A proline set among glutamates marks the chosen site on YhbY, a ribosome assembly RNA-binding protein from Halanaerobiales. Its loop lies near a second patch bearing a glutamine, a phenylalanine and aspartates. All structures and binding outcomes here were computer predictions, not measurements.

Target sequence: MLTAKQRSYLRGKANRLDPLLHIGKDGINKGLREQLDTLLFDHELVKGRVLDNSLEDVQGVAHKLAADCQAELVQVIGSVFVLYRENPEEPIYNLPG

Starting 90-residue minibinder: MSELEKVRKEKKKLKKIARKKYMKYKAKKKELEKQGKGTVANVNKAYQEFKEARADVIEKIKILSRRERKLEKRDKKKGKKGGKKKKKNN

Folding the sequences together gives this model.
């Protein structure tokens, strides 16, 4: 579980990220979860966007994906959300204490 | 073997251990899914067990990564000291 200090650090790092994950009308499915799992392994910090053609609630999508992929929800702003998961072999981000 | 090479070798050894623990978690997740037991709760329990099992290893990896970076900076400084005179031999 992220502390407030760690969350603030990750929000700062996420500010300049481009969305790598897009959720459309097909919503959350196995393929999307596998894509997210790979993105988290490779980048640790992943920005996603719920597209306008989606019927999905952004908060609901973000929380479900975090749970499904063992990630922490860092931020939700508008149609965009940010997830974090530490790499299992070598962390990329050095979280504050 | 240089100090930097020793750090890199030990880090590589620890990363293999962490990878084995992660692969054990991935195998458990696949087993749960095959059995129709791949609920969020069951997978998260397996994931938390993995995190606990590798906690000491990942902390050692973090320490070695910091030491590796420090040694790399030191070696760069030695290379950039172009004005340093050669050591005299006896």
């Amino acid at each position: 579980m992220l502390t407030a200090k760690q969350r603030s650090y990750l929000r700062g790092k996420a500010n300049r990220l481009d969305p790598l994950l897009h959720i459309g009308k097909d919503g959350i499915n196995k393929g999307l979860r596998e894509q997210l799992d790979t993105l988290l392994f490779d980048h640790e910090l992943v920005k996603g966007r719920v597209l306008d053609n989606s019927l999905e609630d952004v908060q609901g999508v973000a929380h479900k994906l975090a749970a499904d992929c063992q990630a922490e929800l860092v931020q939700v702003i508008g149609s965009v959300f940010v997830l974090y998961r530490e790499n299992p072999e070598e962390p990329i981000y050095n979280l504050p204490g | 073997m240089s100090e930097l090479e020793k750090v890199r070798k030990e880090k590589k050894k620890l990363k293999k251990i962490a990878r084995k623990k992660y692969m054990k978690y991935k195998a458990k997740k696949k087993e749960l899914e095959k059995q129709g037991k791949g609920t969020v709760a069951n997978v998260n329990k397996a994931y938390q067990e993995f995190k606990e099992a590798r906690a000491d290893v990942i902390e050692k990896i973090k320490i070695l990564s910091r030491r590796e970076r420090k040694l790399e900076k030191r070696d760069k400084k030695k290379g950039k000291k172009g004005g340093k005179k050669k050591k005299k031999n006896n």

The binder met the site with two helices, contacting the target's E86–P91 loop along with D37, F41, A67 and Q70. Each design was built on and compared with the baseline, the best design up to that point, which was initially the starting sequence. All swaps were in the binder.

## Design 1: positions 18 and 50

A18→M with F50→K sent predicted binding sharply down. Binder A18, in helix 1, had only grazed target P88 and E89, while F50, in helix 2, had rested against P88. The variant could not be placed reliably on the target. Crowding by methionine or loss of the ring beside the proline could each have been responsible.

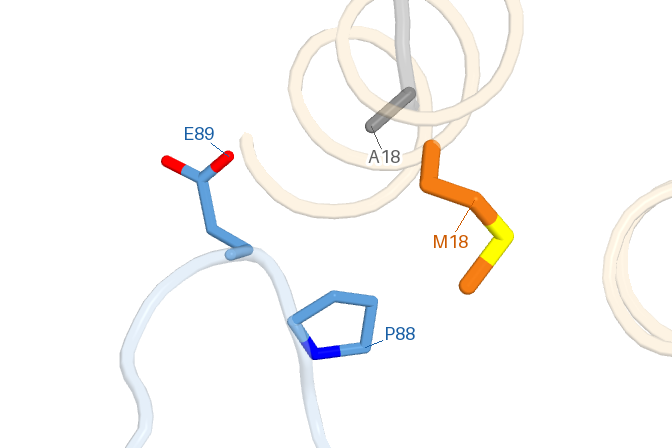
A18→M near target P88 and E89, with the old side chain gray, the new one orange and target residues blue. Dashes in these pictures mark polar contacts in a single prediction; only those that persist from model to model count as bonds in the text.

## Design 2: position 25

In the presence of Y25→Q, modelled binding appeared greatly diminished. The helix 1 tyrosine had hydrogen-bonded to target Q70, whereas glutamine made no lasting contact. A polar group alone was evidently insufficient, perhaps because it lacked the ring's reach and rigidity.

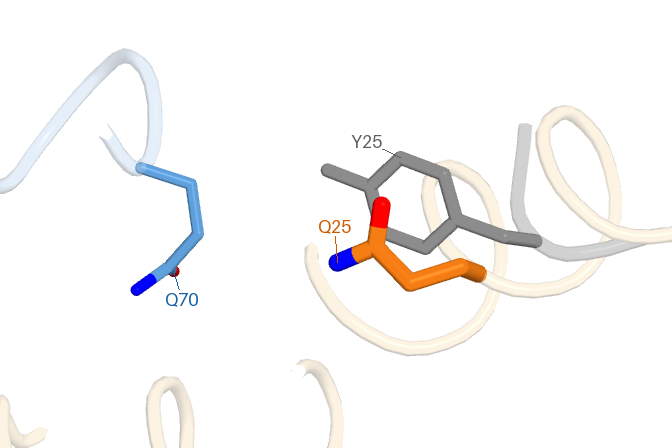
Y25→Q near target Q70.

## Design 3: position 58

The predicted effect of I58→S on binding was negative. The helix 2 isoleucine had lain against target E89 and P91. Serine instead hydrogen-bonded to target E86, while binder Y47 reached target R85 and binder R54 bonded to the loop backbone. These gains apparently did not compensate for the lost bulk.

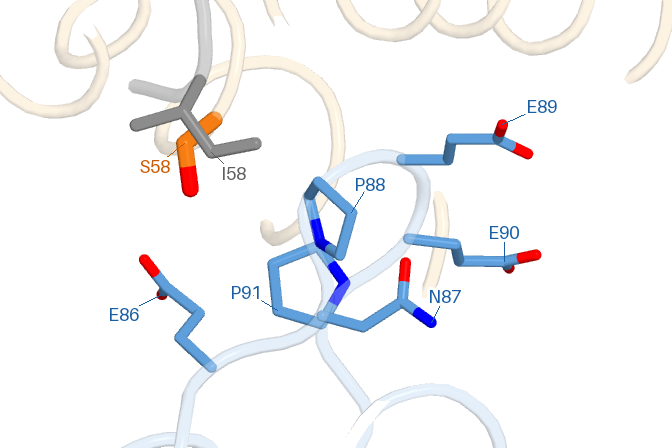
I58→S beside the target's E86–P91 loop.

## Design 4: positions 22 and 62

Variant Y22→F/K62→M behaved in the model as a severely compromised binder. Binder Y22 had contacted target F41 and P88, and K62 had formed a salt bridge with target E86 while touching P91. No dependable bound arrangement emerged, and the loss of the hydroxyl could not be separated from that of the charge.

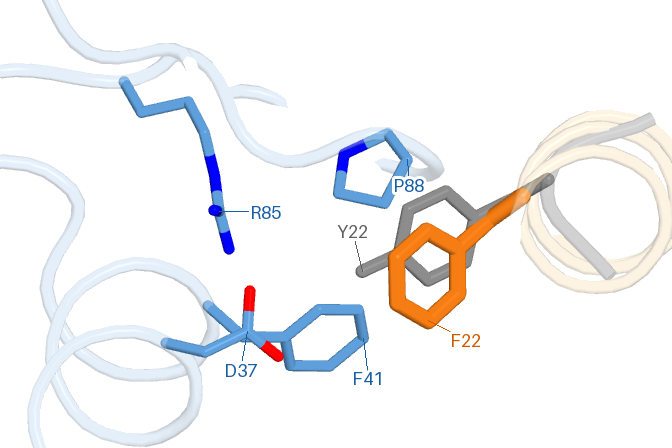
Y22→F overlaid on the earlier pose, near target D37, F41, R85 and P88.

## Design 5: positions 11, 15 and 62

With K11→F, K15→N and K62→M, predicted binding ranked far below the baseline. Binder K11 and K15, in helix 1, had paired with target E90, and K62 with target E86. The modelled complex became uncertain, plausibly because so much positive charge had been stripped from opposite an acidic loop.

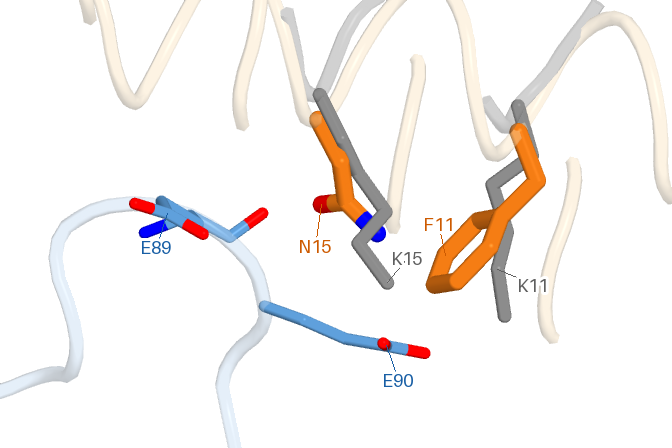
K15→N and K11→F overlaid on the earlier pose, near target E89 and E90.

## Design 6: position 26

The K26→E variant showed reduced predicted binding. The helix 1 lysine had formed a salt bridge with target D37, and glutamate kept no stable contact. Because this swap came alone, it suggested that the aspartate favored an opposite charge here.

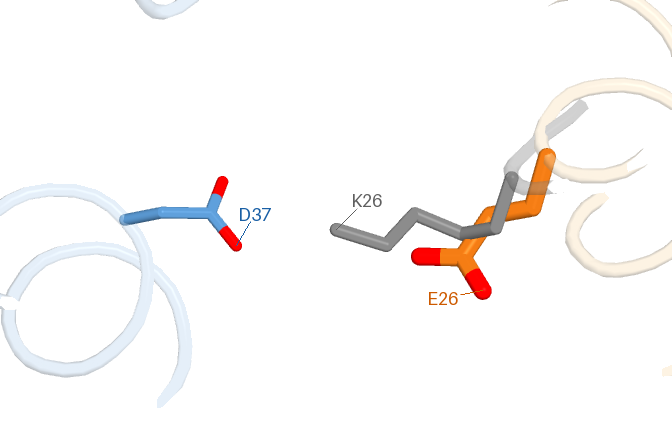
K26→E near target D37.

## Design 7: positions 25 and 58

Y25→F with I58→V brought computed binding down. At binder position 25, a hydrogen bond to target Q70 gave way to contact through the ring. The shorter valine at 58 kept target P91 but no longer reached E89. Either loss could have accounted for the decline.

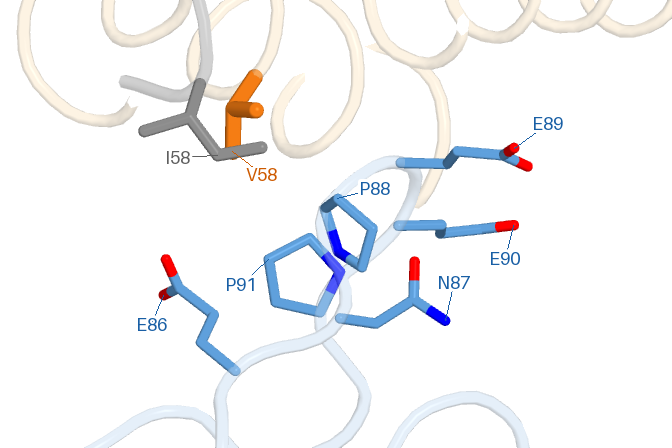
I58→V beside the target's E86–P91 loop.

## Design 8: positions 54, 61 and 69

In the presence of R54→M, I61→R and R69→Q, predicted binding appeared essentially unaffected, and the baseline was retained. Binder position 54 exchanged its salt bridge with target E86 for contact with P88. Position 61 left target E90, and its new arginine paired with E86, bonded to the P88 backbone and touched P91. Position 69 lost a marginal contact with target N94.

Elsewhere, the binder gained contacts with target A67 and D68, but binder K11 and I58 lost theirs with the loop. One arginine may have substituted for another at target E86.

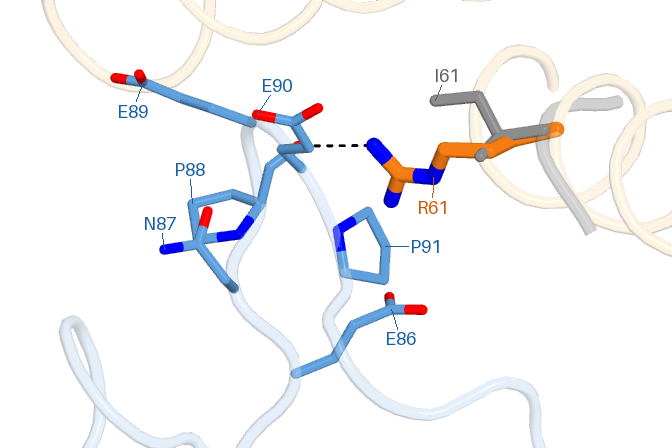
I61→R beside the target's E86–P91 loop, with the old binder overlaid on the new pose.

## Design 9: positions 47, 50 and 61

The combined effect of Y47→R, F50→V and I61→M on modelled binding was strongly negative. These helix 2 residues had lain against target Q70, P88 and E90, respectively. The model found no convincing placement afterwards. Removing both aromatic rings was a plausible cause, although no swap was isolated.

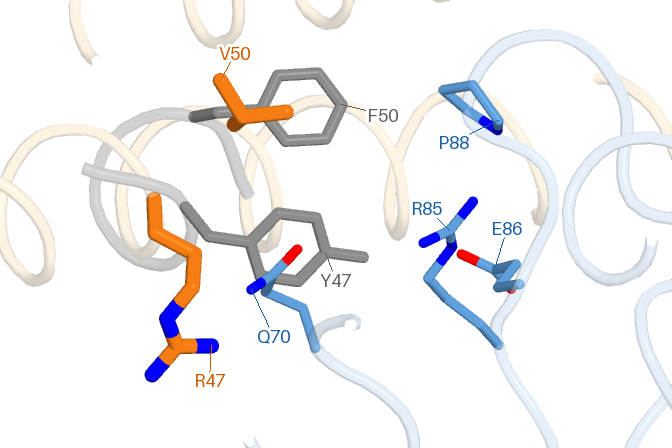
Y47→R and F50→V overlaid on the earlier pose, near target Q70, R85, E86 and P88.

## Design 10: position 61

Variant I61→V behaved computationally as an improved binder and became the baseline. Valine kept the isoleucine's contact with target E90, and binder K11 now lay against that glutamate as well as pairing with its charge. The smaller side chain may have let E90 settle closer to helix 1.

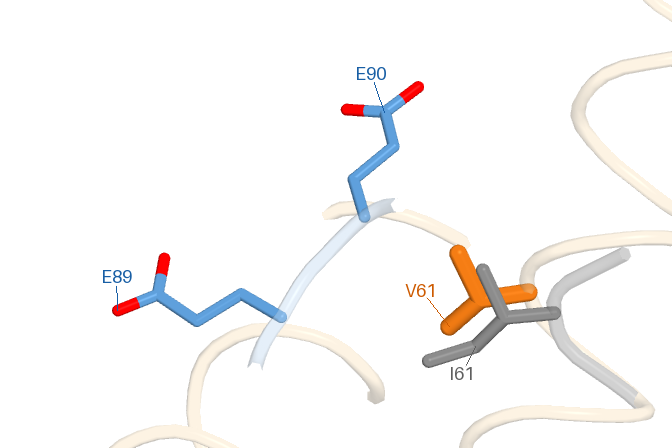
I61→V near target E89 and E90.

## Design 11: position 54

With R54→K, the binder ranked far below the baseline in predicted binding. Both side chains formed a salt bridge with target E86, so the contacts did not explain the drop. Arginine's broader hydrogen-bonding group may have mattered; design 8 had tolerated its removal while supplying another arginine to E86.

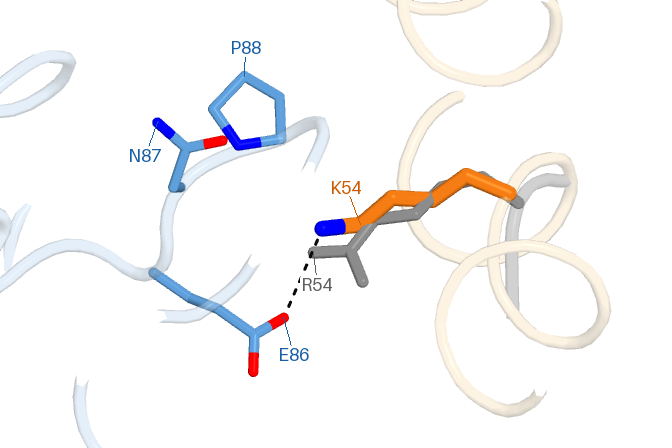
R54→K near target E86, N87 and P88.

## Design 12: positions 18, 22 and 65

The A18→G/Y22→G/S65→N variant showed greatly reduced binding in the model. Binder A18 had skirted the loop, Y22 had covered target F41 and P88, and S65 had hydrogen-bonded to target E90. No reliable complex was obtained. The glycines removed a ring and may also have destabilized helix 1.

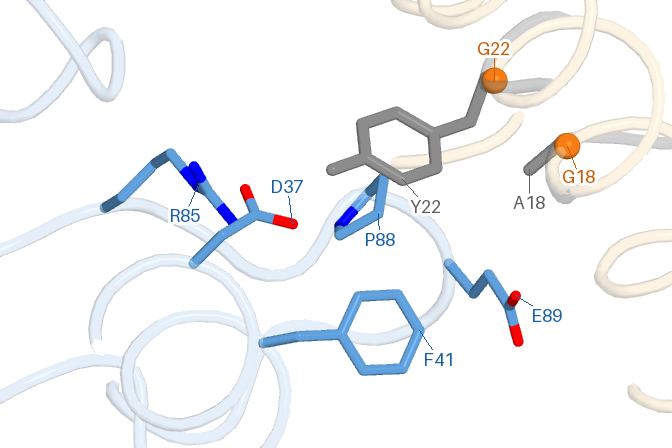
Y22→G and A18→G overlaid on the earlier pose, near target F41, P88 and E89.

## Design 13: positions 22, 26 and 50

Y22→Q, K26→E and F50→H together drove predicted binding far down, leaving the binder's placement unresolved. Binder Y22 and F50 had both contacted target P88, and their replacements were more polar. The charge reversal opposite target D37, already unfavorable alone in design 6, probably contributed.

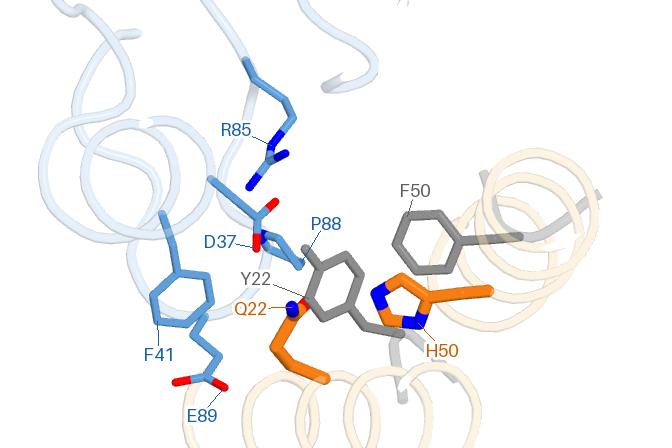
Y22→Q and F50→H near target F41, R85 and P88.

## Design 14: positions 22 and 58

In the presence of Y22→W and I58→R, modelled binding appeared enhanced, and both swaps entered the baseline. Tryptophan retained target F41 and P88 and extended to R85. Arginine gave up the isoleucine's contacts with target E89 and P91 to lie along E86 and form a salt bridge, while binder K62 lost its own bridge to E86. The broader ring, the new charge pair or both could have produced the gain.

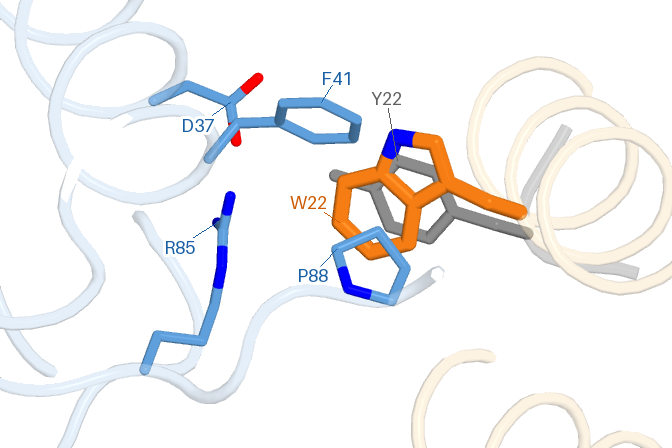
Y22→W near target D37, F41, R85 and P88.

## Design 15: positions 80 and 81

The computed effect of K80→L and K81→P on binding was about neutral, and neither was kept. These positions, far along helix 2, had no persistent target contact before or after. Binder R54 gained a hydrogen bond to the target P88 backbone without evident benefit.

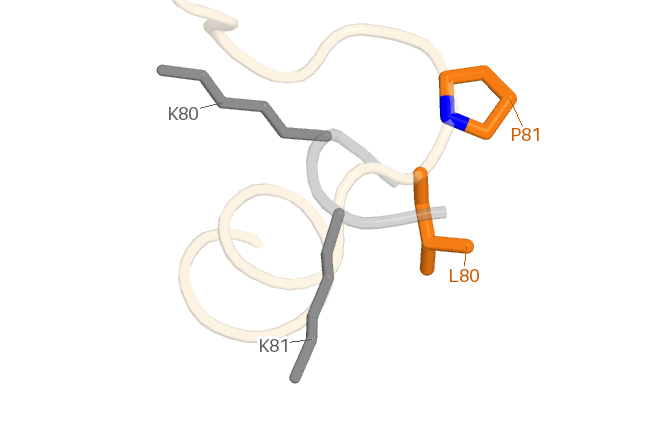
K80→L and K81→P, with the old binder overlaid on the new pose and no target residue near enough to draw.

## Design 16: positions 22, 49 and 58

Variant W22→Y/E49→K/R58→M was predicted to be a badly compromised binder, with no trustworthy bound geometry. Binder W22 had spanned target F41, R85 and P88, R58 had paired with target E86, and E49 had been out of contact. Losing the larger ring and the salt bridge together was the likeliest explanation.

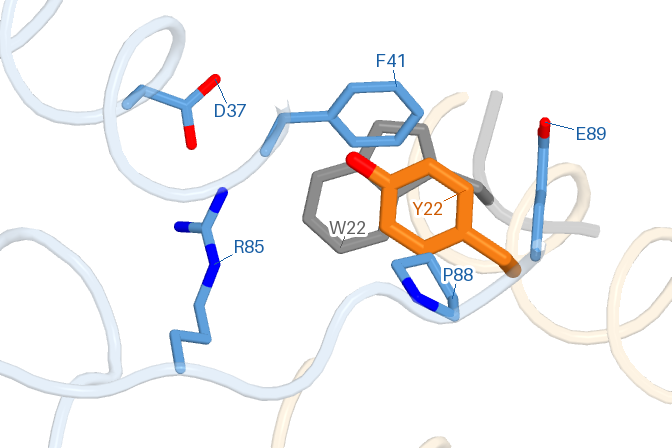
W22→Y near target F41, R85 and P88.

## Design 17: positions 25, 41 and 62

With Y25→F, A41→E and K62→I, predicted binding ranked above the baseline, and all three were carried forward. Binder F25 lay against target Q70 instead of hydrogen-bonding to it, I62 preserved the contact with target P91, and binder position 41 stayed off the interface. Binder W22 lost contact with target F41.

With binder R58 now serving target E86, a nonpolar residue at 62 may have suited the proline better, although no swap could be credited individually. Y25→F had also appeared in the weaker design 7, so its own effect remained uncertain.

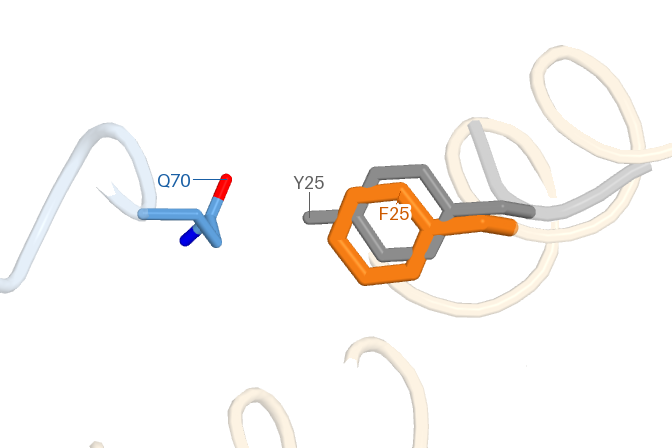
Y25→F near target Q70.

## Design 18: positions 29 and 43

The K29→H/V43→W variant showed much weaker predicted binding. In the baseline, binder K29 had hydrogen-bonded to target Q70 and the D68 backbone, while V43 had only brushed Q70. The variant had no well-defined placement. Histidine may have been too short to keep those bonds, or tryptophan too large for the space.

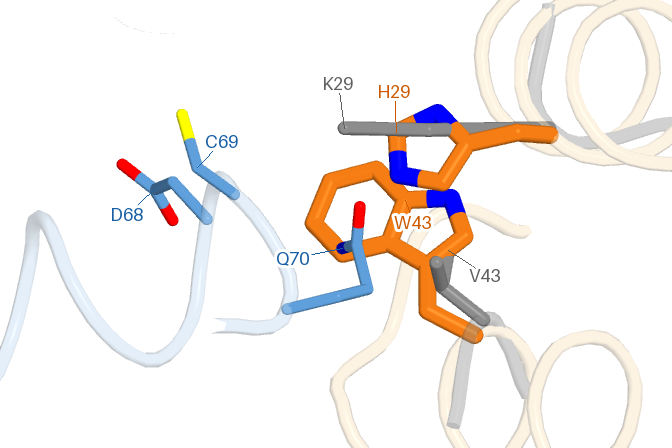
K29→H and V43→W overlaid on the earlier pose, near target D68, C69 and Q70.

## Design 19: positions 22 and 61

W22→Y with V61→I, restoring both original residues, moved predicted binding down. Tyrosine kept target P88 but lost R85. Isoleucine still touched target E90, but binder K15 no longer lay against it. The result agreed with designs 10 and 14 without separating the swaps.

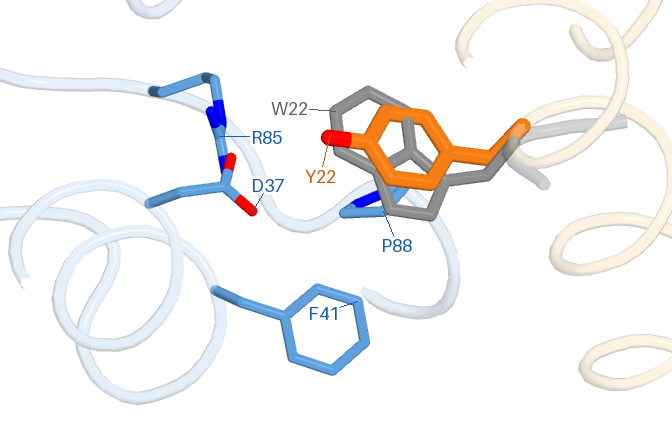
W22→Y near target D37, F41, R85 and P88.

## Final design and target preferences

Design 17 was the best overall, carrying Y22→W, Y25→F, A41→E, I58→R, I61→V and K62→I. Its interface was modelled with confidence, and its predicted binding far exceeded that of the starting design.

Final sequence: MSELEKVRKEKKKLKKIARKKWMKFKAKKKELEKQGKGTVENVNKAYQEFKEARADVREKVIILSRRERKLEKRDKKKGKKGGKKKKKNN

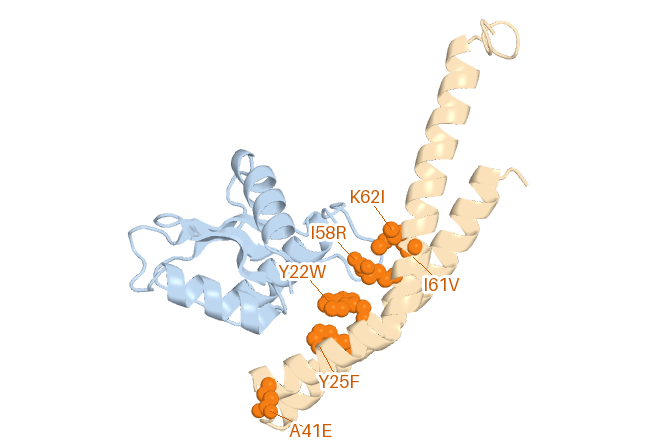
The final complex, with the target pale blue, the binder pale orange and side chains differing from the start as orange spheres.

The predictions favored positive charge facing the target's acidic residues: binder K11 and K15 at E90, R19 at E89, R54 and R58 at E86, and K26 at D37. They also favored aromatic rings, with binder W22 and F50 against target P88, and F25 and Y47 against target Q70. Compact nonpolar side chains suited binder position 61, beside target E90, and position 62, beside target P91, at least once R58 was present. Binder K29 and S65 added hydrogen bonds to target Q70 and E90, respectively. Binder E68 remained near the like-charged target E90 and was never varied.

Single swaps argued against glutamine at binder position 25, glutamate at 26, lysine at 54 and serine at 58, and favored valine over isoleucine at 61. Evidence from combined swaps was less specific, but the predictions disfavored stripping the rings around target P88, removing several lysines opposite the acidic loop, or adding bulk at the marginal binder positions 18 and 43.